User: The target is M protein from Helicobacter pylori, possibly just one domain of it.

Target sequence: MLENDKQVLNNEKIELSNDITKLTAEKDDLLKTKENLTKEKENLNTDLSNAKNEASQTSQKLKDLQQKHAPYDKLEKLYAVFLEVKECLIFGFVKDTHNAMDLIGYVLSDSKYYVEEFYRKTQQELMNKNSDKGEKLVALFDLLFECIKDKKFKRLETLSSYNSACITLYPEQSSTGNIQRVVLRGYSYNDKIMPSIVDMGG

Starting nanobody, numbered sequentially along its chain: QVQLQESGGGLVQAGGSLRLSCAASGSIDDIPLLGWYRQAPGKQRELVAVIFYESINYADSVKGRFTISRDNAKNTVYLQMDSLRPEDTAVYYCNANLLTIKGEEYWGQGTQVTVSS

Computed backbone of the complex, before any changes:
Amino acid sequence: MLENDKQVLNNEKIELSNDITKLTAEKDDLLKTKENLTKEKENLNTDLSNAKNEASQTSQKLKDLQQKHAPYDKLEKLYAVFLEVKECLIFGFVKDTHNAMDLIGYVLSDSKYYVEEFYRKTQQELMNKNSDKGEKLVALFDLLFECIKDKKFKRLETLSSYNSACITLYPEQSSTGNIQRVVLRGYSYNDKIMPSIVDMGG
Amino acid sequence: QVQLQESGGGLVQAGGSLRLSCAASGSIDDIPLLGWYRQAPGKQRELVAVIFYESINYADSVKGRFTISRDNAKNTVYLQMDSLRPEDTAVYYCNANLLTIKGEEYWGQGTQVTVSS
Repeated sequence: MLENDKQVLNNEKIELSNDITKLTAEKDDLLKTKENLTKEKENLNTDLSNAKNEASQTSQKLKDLQQKHAPYDKLEKLYAVFLEVKECLIFGFVKDTHNAMDLIGYVLSDSKYYVEEFYRKTQQELMNKNSDKGEKLVALFDLLFECIKDKKFKRLETLSSYNSACITLYPEQSSTGNIQRVVLRGYSYNDKIMPSIVDMGG
Repeated sequence: QVQLQESGGGLVQAGGSLRLSCAASGSIDDIPLLGWYRQAPGKQRELVAVIFYESINYADSVKGRFTISRDNAKNTVYLQMDSLRPEDTAVYYCNANLLTIKGEEYWGQGTQVTVSS
């Protein structure tokens, strides 16, 4: 009787000892895995932080570069618009214009004359209902006018109502009432004006 | 200051002709914008013909029938109106705009043109 009970308890003790050994080994493996995963998480968090900082610095460098190159973008646009409309321009210098700086240089050589001639040509083309050349000449005129630093030139203010500083886009339009759109902002040279060209609708 | 006086209006049969005159009180040699406008009853004033510096422009409805001209020696602007139609009936106004920052623009009192069928 006592020998059977002692053998059963001995077998249970061995089984529990084997279970403890197995669980201890599993615990140690899990602790090692946890440590490795914690280290990997810390490394990934560091890499993420570094990547975010690099992305932020790259974004700021791109913004700074865009600001530095903004004046060149305007010159490129100026010349591109000139190429689209150069056949409308009968100036002798058109054939000798190979970049934006050539164009600006020729206009500034006699700015009073060339600004006025650009205005007149733009008005003529704006009345051509079958072409978009007039609107492109407006874009060219606006860009060129920004290059003029002579204090004798001033752009007219935009108004909401037709007045004595306006002419209509089409001759048949009303010369009274509210302006639907300012098509070309006029300018003054000293005391004289070239009027704003306005669309009155209808 | 420039004063403008229109004359030459009147009653005419369709297909007829009239010549409007606009006498200015001073020189028109240097006035950059000279024109004729018209206003029919119940309608807005509209451009008929304009001399803008060296360019002459006409409303589509009058092209080929009307001719604007100037005589600087007489300080007078003309509108020759040919092949008149009932829809040309209006008060015709002369306009001079000096195109200055002060807004120096002048109008005449108007002359009636009536075209009967």

Advisor: All the structures and outcomes here are computed predictions, and none comes from an assay.

User: The binder's Leu99, in CDR3, packs against target Ile193 and Pro195 and forms a backbone-to-backbone hydrogen bond with Ile193. How do you rate Leu99Lys?

Advisor: Very harmful to predicted binding. The variant has no reliable placement on the target. Lysine probably brings a charge into a nonpolar patch where it is hard to accommodate.

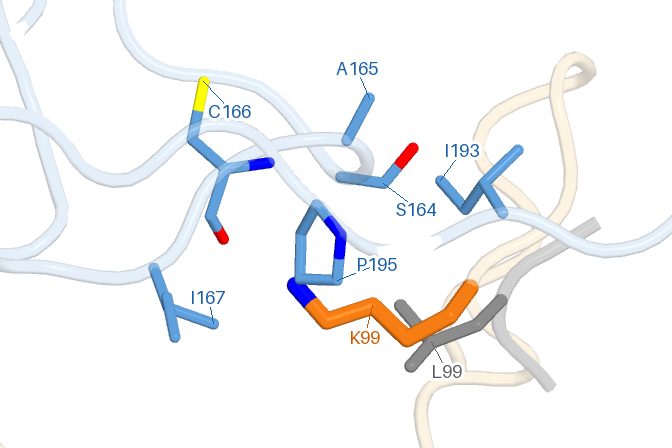
Leu99Lys overlaid on the earlier pose near target Ile193 and Pro195, with the old side chain gray, the new one orange and target residues blue. Each close-up shows one of several predicted models, with close polar atoms joined by dashes; some don't hold up in repeat predictions, and the text doesn't count them.

User: The binder's Gly103, also in CDR3, only grazes target Ser164. Is Gly103Asp worse at binding than the working design?

Advisor: Yes, it is predicted to be much worse. The aspartate hydrogen-bonds to Ser164, and binder Gln44 gains a hydrogen bond to target Thr176, so the contacts don't explain the drop. Partly burying a carboxylate may cost more than those bonds return.

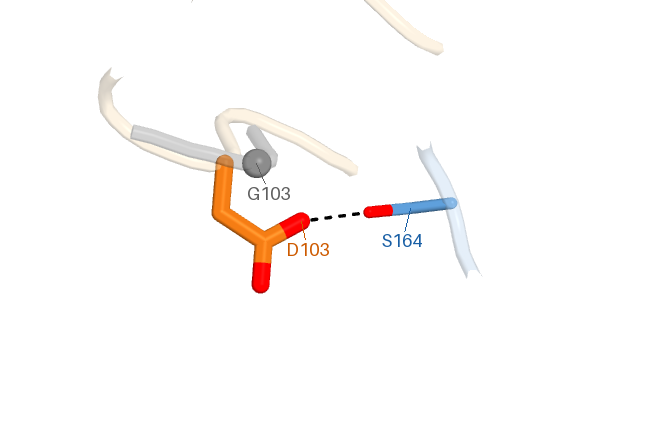
Gly103Asp beside target Ser164.

User: Would you expect Gly103Leu, at that same lightly touching glycine, to help the binder engage?

Advisor: Yes, the prediction is that it helps, and this becomes the working design. Leucine rests against target Ser164 and Ala165, while binder Glu105 gains a hydrogen bond to Ser164. There is evidently room for a side chain, and a nonpolar one can probably cover this surface without aspartate's cost of shedding water.

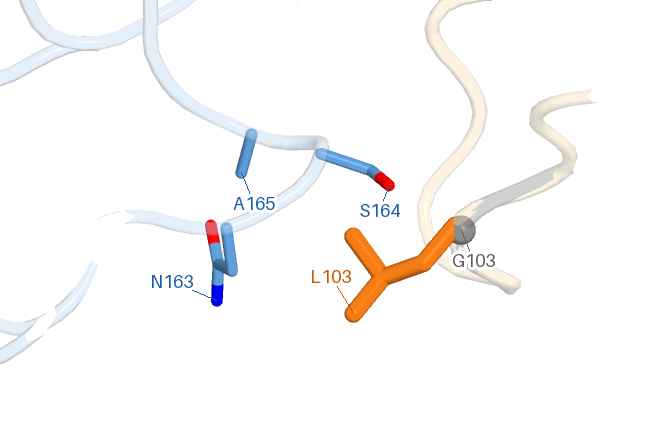
Gly103Leu with target Asn163, Ser164 and Ala165.

User: Back to binder Leu99, which lies against target Ile193 and Pro195. What is your rating of Leu99Ile?

Advisor: Most likely very harmful, with no dependable bound arrangement predicted. Being nonpolar is apparently not enough. Isoleucine branches right next to the backbone, which may spoil the fit or disturb the backbone pairing with Ile193.

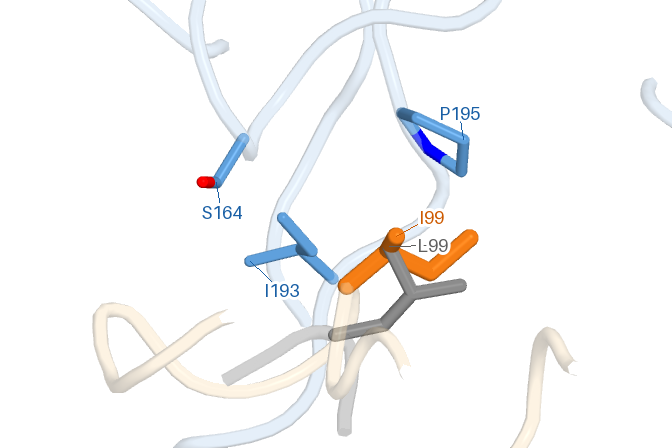
Leu99Ile superimposed on the earlier pose, with target Ser164, Ile193 and Pro195.

User: Does Leu99Tyr, replacing that same packed leucine, bind worse than the working design?

Advisor: No, the two are predicted to be comparable, and leucine stays. Tyrosine keeps the packing and backbone bond, reaches target Ala165, and hydrogen-bonds to the backbone of target Cys166, for no net gain. Leucine and tyrosine are both uncharged and branch farther out than isoleucine, which may be what this site needs.

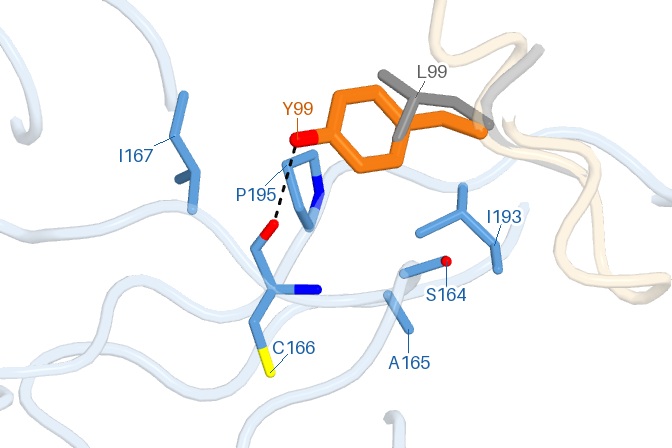
Leu99Tyr among target Ala165, Cys166, Ile193 and Pro195.

User: In CDR2, the binder's Phe52 nestles among target Tyr119, Gln123, Ile167 and Pro195. Should Phe52Asn help engagement?

Advisor: No, it should hinder it severely. The modelled binder sits differently, and the asparagine makes no consistent contact with the target. A small polar group probably cannot replace a ring that bridges the target's helix and neighbouring strand.

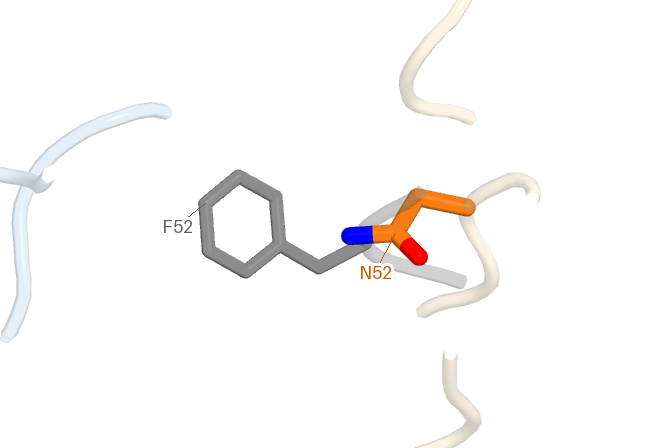
Phe52Asn, with the old binder laid onto the new pose and no target residue near enough to draw.

User: The binder's Tyr58, in CDR2, just brushes target Pro171. How would you rate Tyr58Thr?

Advisor: Neutral, going by the prediction, so tyrosine is kept. Threonine makes the same faint contact. This side chain seems to lie at the margin of the interface, where losing a ring matters little.

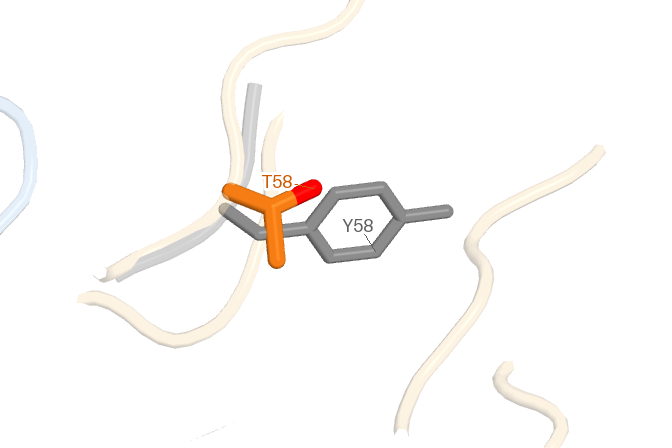
Tyr58Thr, with no target residue close enough to be shown.

User: The binder's Glu105, in CDR3, both packs against target Ser164 and hydrogen-bonds to it. Is Glu105Ile a worse binder than the working design?

Advisor: Yes, far worse in the prediction. Isoleucine still touches Ser164 but cannot make the hydrogen bond, and binder Leu103 loses its hold on target Ser164 and Ala165. The glutamate may help position this part of the loop, supporting its neighbour's contacts as well as its own.

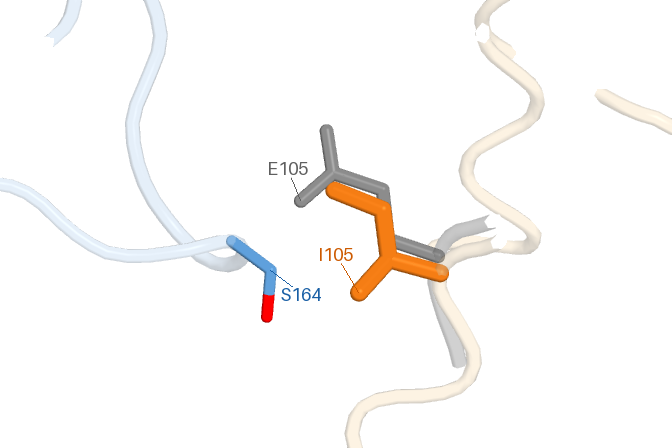
Glu105Ile next to target Ser164.

User: The binder's Asn97, in CDR3, hydrogen-bonds to the backbone of target Ser164. Would Asn97Ile help?

Advisor: No, it is expected to hinder binding greatly, and no convincing complex emerges. An isoleucine side chain cannot hydrogen-bond, so it would probably leave that target backbone group covered but without a partner.

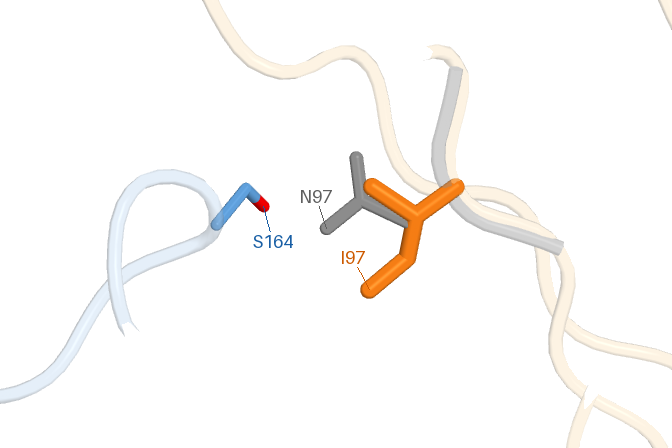
Asn97Ile placed on the earlier pose beside target Ser164.

User: Take binder Glu105 again, with its hydrogen bond to target Ser164. How does Glu105Lys rate?

Advisor: Strongly harmful, most likely. The prediction settles on no trustworthy pose. Lysine reverses the charge and, like isoleucine, has no side-chain group that accepts a hydrogen bond. Both results suggest a need for an acceptor here, though they don't show whether the negative charge itself matters.

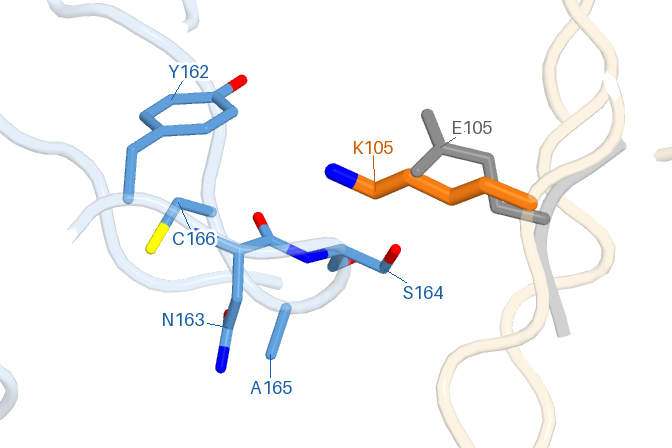
Glu105Lys overlaid on the earlier pose, along target Tyr162 through Cys166.

User: The binder's Tyr53, in CDR2, leans on target Arg120 and Met194. Is Tyr53Asp worse than the working design?

Advisor: No, their predicted binding is about equal, and tyrosine remains. Aspartate still packs against Arg120 and forms a salt bridge with it, but gives up Met194 and sits near the like charge of target Glu116. The gain and the costs plausibly cancel.

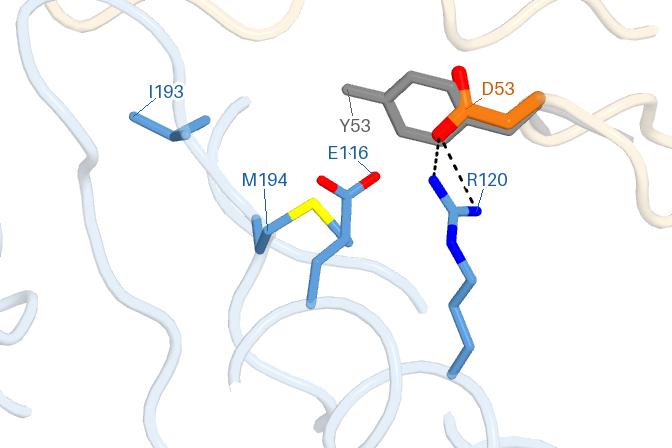
Tyr53Asp with target Glu116, Arg120, Ile193 and Met194.

User: Would you expect Tyr53His, swapping the ring that meets target Arg120 and Met194, to improve engagement?

Advisor: No, predicted engagement seems unaffected, so the working design stands. Histidine keeps the Met194 contact and lets go of Arg120. Together with the aspartate result, this suggests that the position is tolerant and that touching either partner is enough.

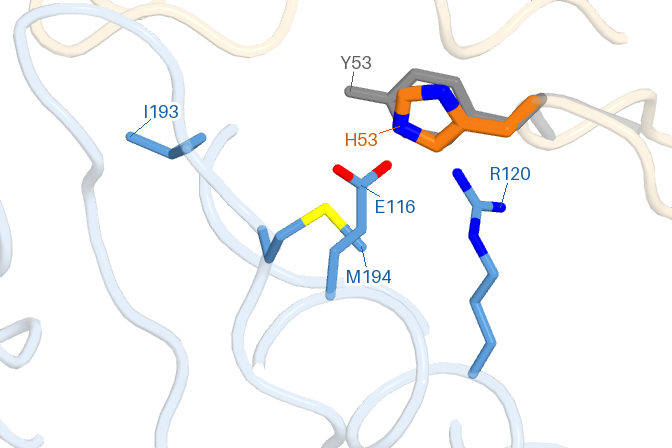
Tyr53His near target Glu116, Arg120, Ile193 and Met194.

User: And Asn97Tyr, replacing the binder's asparagine that bonds to the backbone of target Ser164? How do you rate it?

Advisor: Very harmful, by the prediction, which again offers no credible docking arrangement. Tyrosine can hydrogen-bond, but its hydroxyl lies at the far end of a large ring. As with isoleucine, the likely problem is the loss of a compact polar group at the right distance from the target backbone.

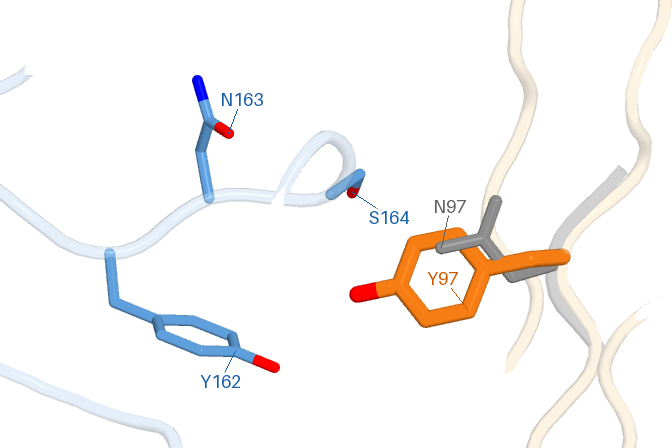
Asn97Tyr superimposed on the earlier pose, with target Tyr162, Asn163 and Ser164.

User: The binder's Ala59, in CDR2, scarcely reaches target Pro171 and Glu172. Does Ala59His bind worse than the working design?

Advisor: No, it is predicted to bind better, and it joins Gly103Leu in the working design. Histidine packs against Glu172. The binder's framework residue Asp60 now packs there too and hydrogen-bonds to Glu172 through its own backbone, while binder Gln44 loses its bond to target Ser174. The larger side chain probably fills a gap and seats this stretch more closely against the target loop.

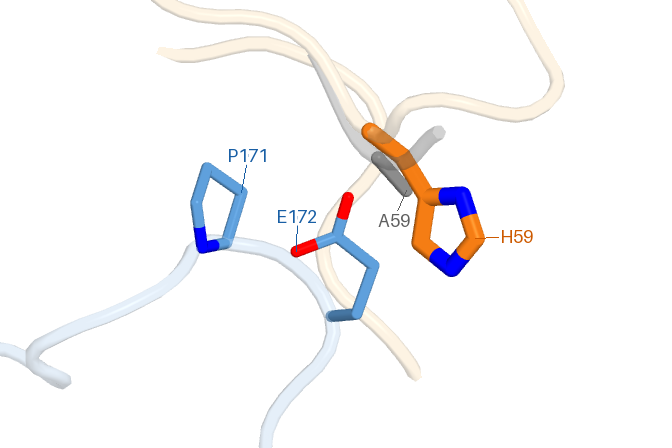
Ala59His beside target Pro171 and Glu172.

User: The binder's Ile101, in CDR3, packs against target Asp191, and their backbones share a hydrogen bond. Should Ile101Gly help?

Advisor: No, it should be a major hindrance in the modelled complex. Glycine only skims target Asp191 and Ile193, and the backbone bond is gone. Although that bond uses no side-chain atoms, isoleucine probably holds the chain in the extended shape it requires, whereas glycine leaves it floppy.

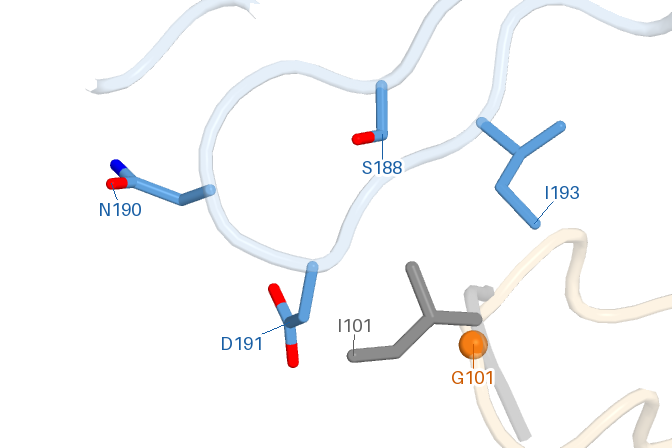
Ile101Gly with target Ser188, Asn190, Asp191 and Ile193.

User: The binder's Phe52 sits among target Tyr119, Gln123, Ile167 and Pro195. What rating does Phe52Trp get?

Advisor: Very harmful to computed binding. Tryptophan keeps three of those partners and trades Gln123 for target Met194. Binder Tyr53 loses Met194, and binder Asp60 loses its packing and backbone bond with target Glu172. The bigger ring probably nudges the binder out of position. With asparagine also faring badly, the site seems closely matched to phenylalanine.

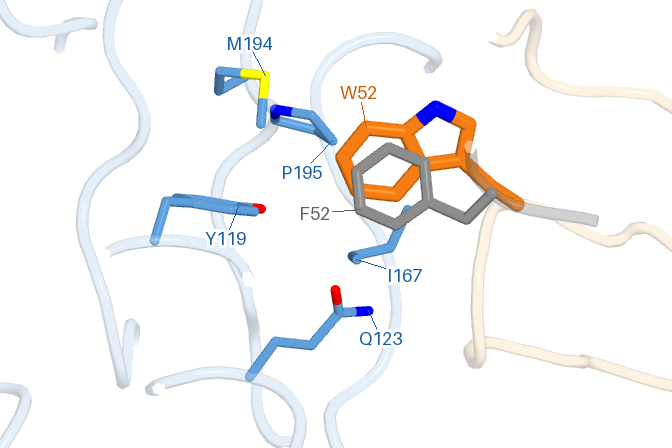
Phe52Trp among target Tyr119, Gln123, Ile167, Met194 and Pro195.

User: Which design is best overall?

Advisor: The one carrying Gly103Leu + Ala59His. It is predicted to bind far better than the starting nanobody, with a confidently modelled interface.

Final sequence: QVQLQESGGGLVQAGGSLRLSCAASGSIDDIPLLGWYRQAPGKQRELVAVIFYESINYHDSVKGRFTISRDNAKNTVYLQMDSLRPEDTAVYYCNANLLTIKLEEYWGQGTQVTVSS

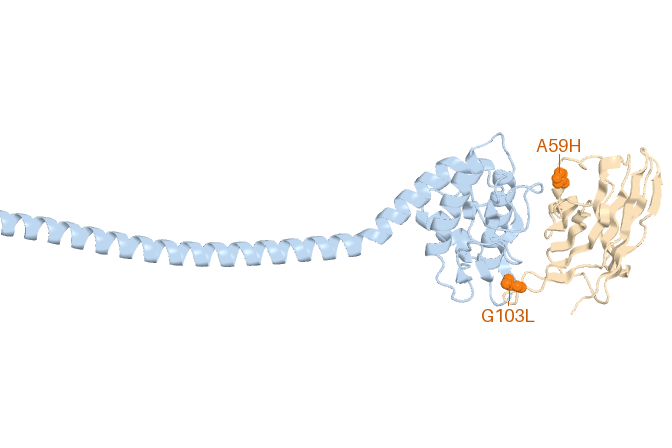
The whole final complex, with the target pale blue, the binder pale orange and the side chains that differ from the start as orange spheres.

User: What does this target want from a binder?

Advisor: The predictions favor a closely fitted nonpolar core. That means phenylalanine at binder position 52, against target Tyr119, Gln123, Ile167 and Pro195, and leucine or tyrosine at 99, against target Ile193 and Pro195. They also favor backbone pairing from binder positions 99 and 101 to target Ile193 and Asp191, with isoleucine at 101 apparently steadying it.

Around target Ser164, the preference is for hydrogen bonds from binder Asn97 and Glu105, with a nonpolar leucine at 103 beside them. At target Glu172, it is for histidine at binder position 59, accompanied by the backbone bond from binder Asp60. Both improvements come from enlarging a small residue that was only just in contact.

Binder positions 53 and 58 tolerate the replacements tried. The final model also shows binder Leu47 on target Pro171, binder Asn57 on target Met127, and a salt bridge from binder Glu54 to target Arg120, though no step tests their importance.

The predictions argue against lysine or isoleucine at binder position 99, aspartate at 103, glycine at 101, a much smaller or larger residue at 52, and giving up the polar side chains at 97 and 105. An added hydrogen bond or salt bridge does not by itself guarantee better predicted binding.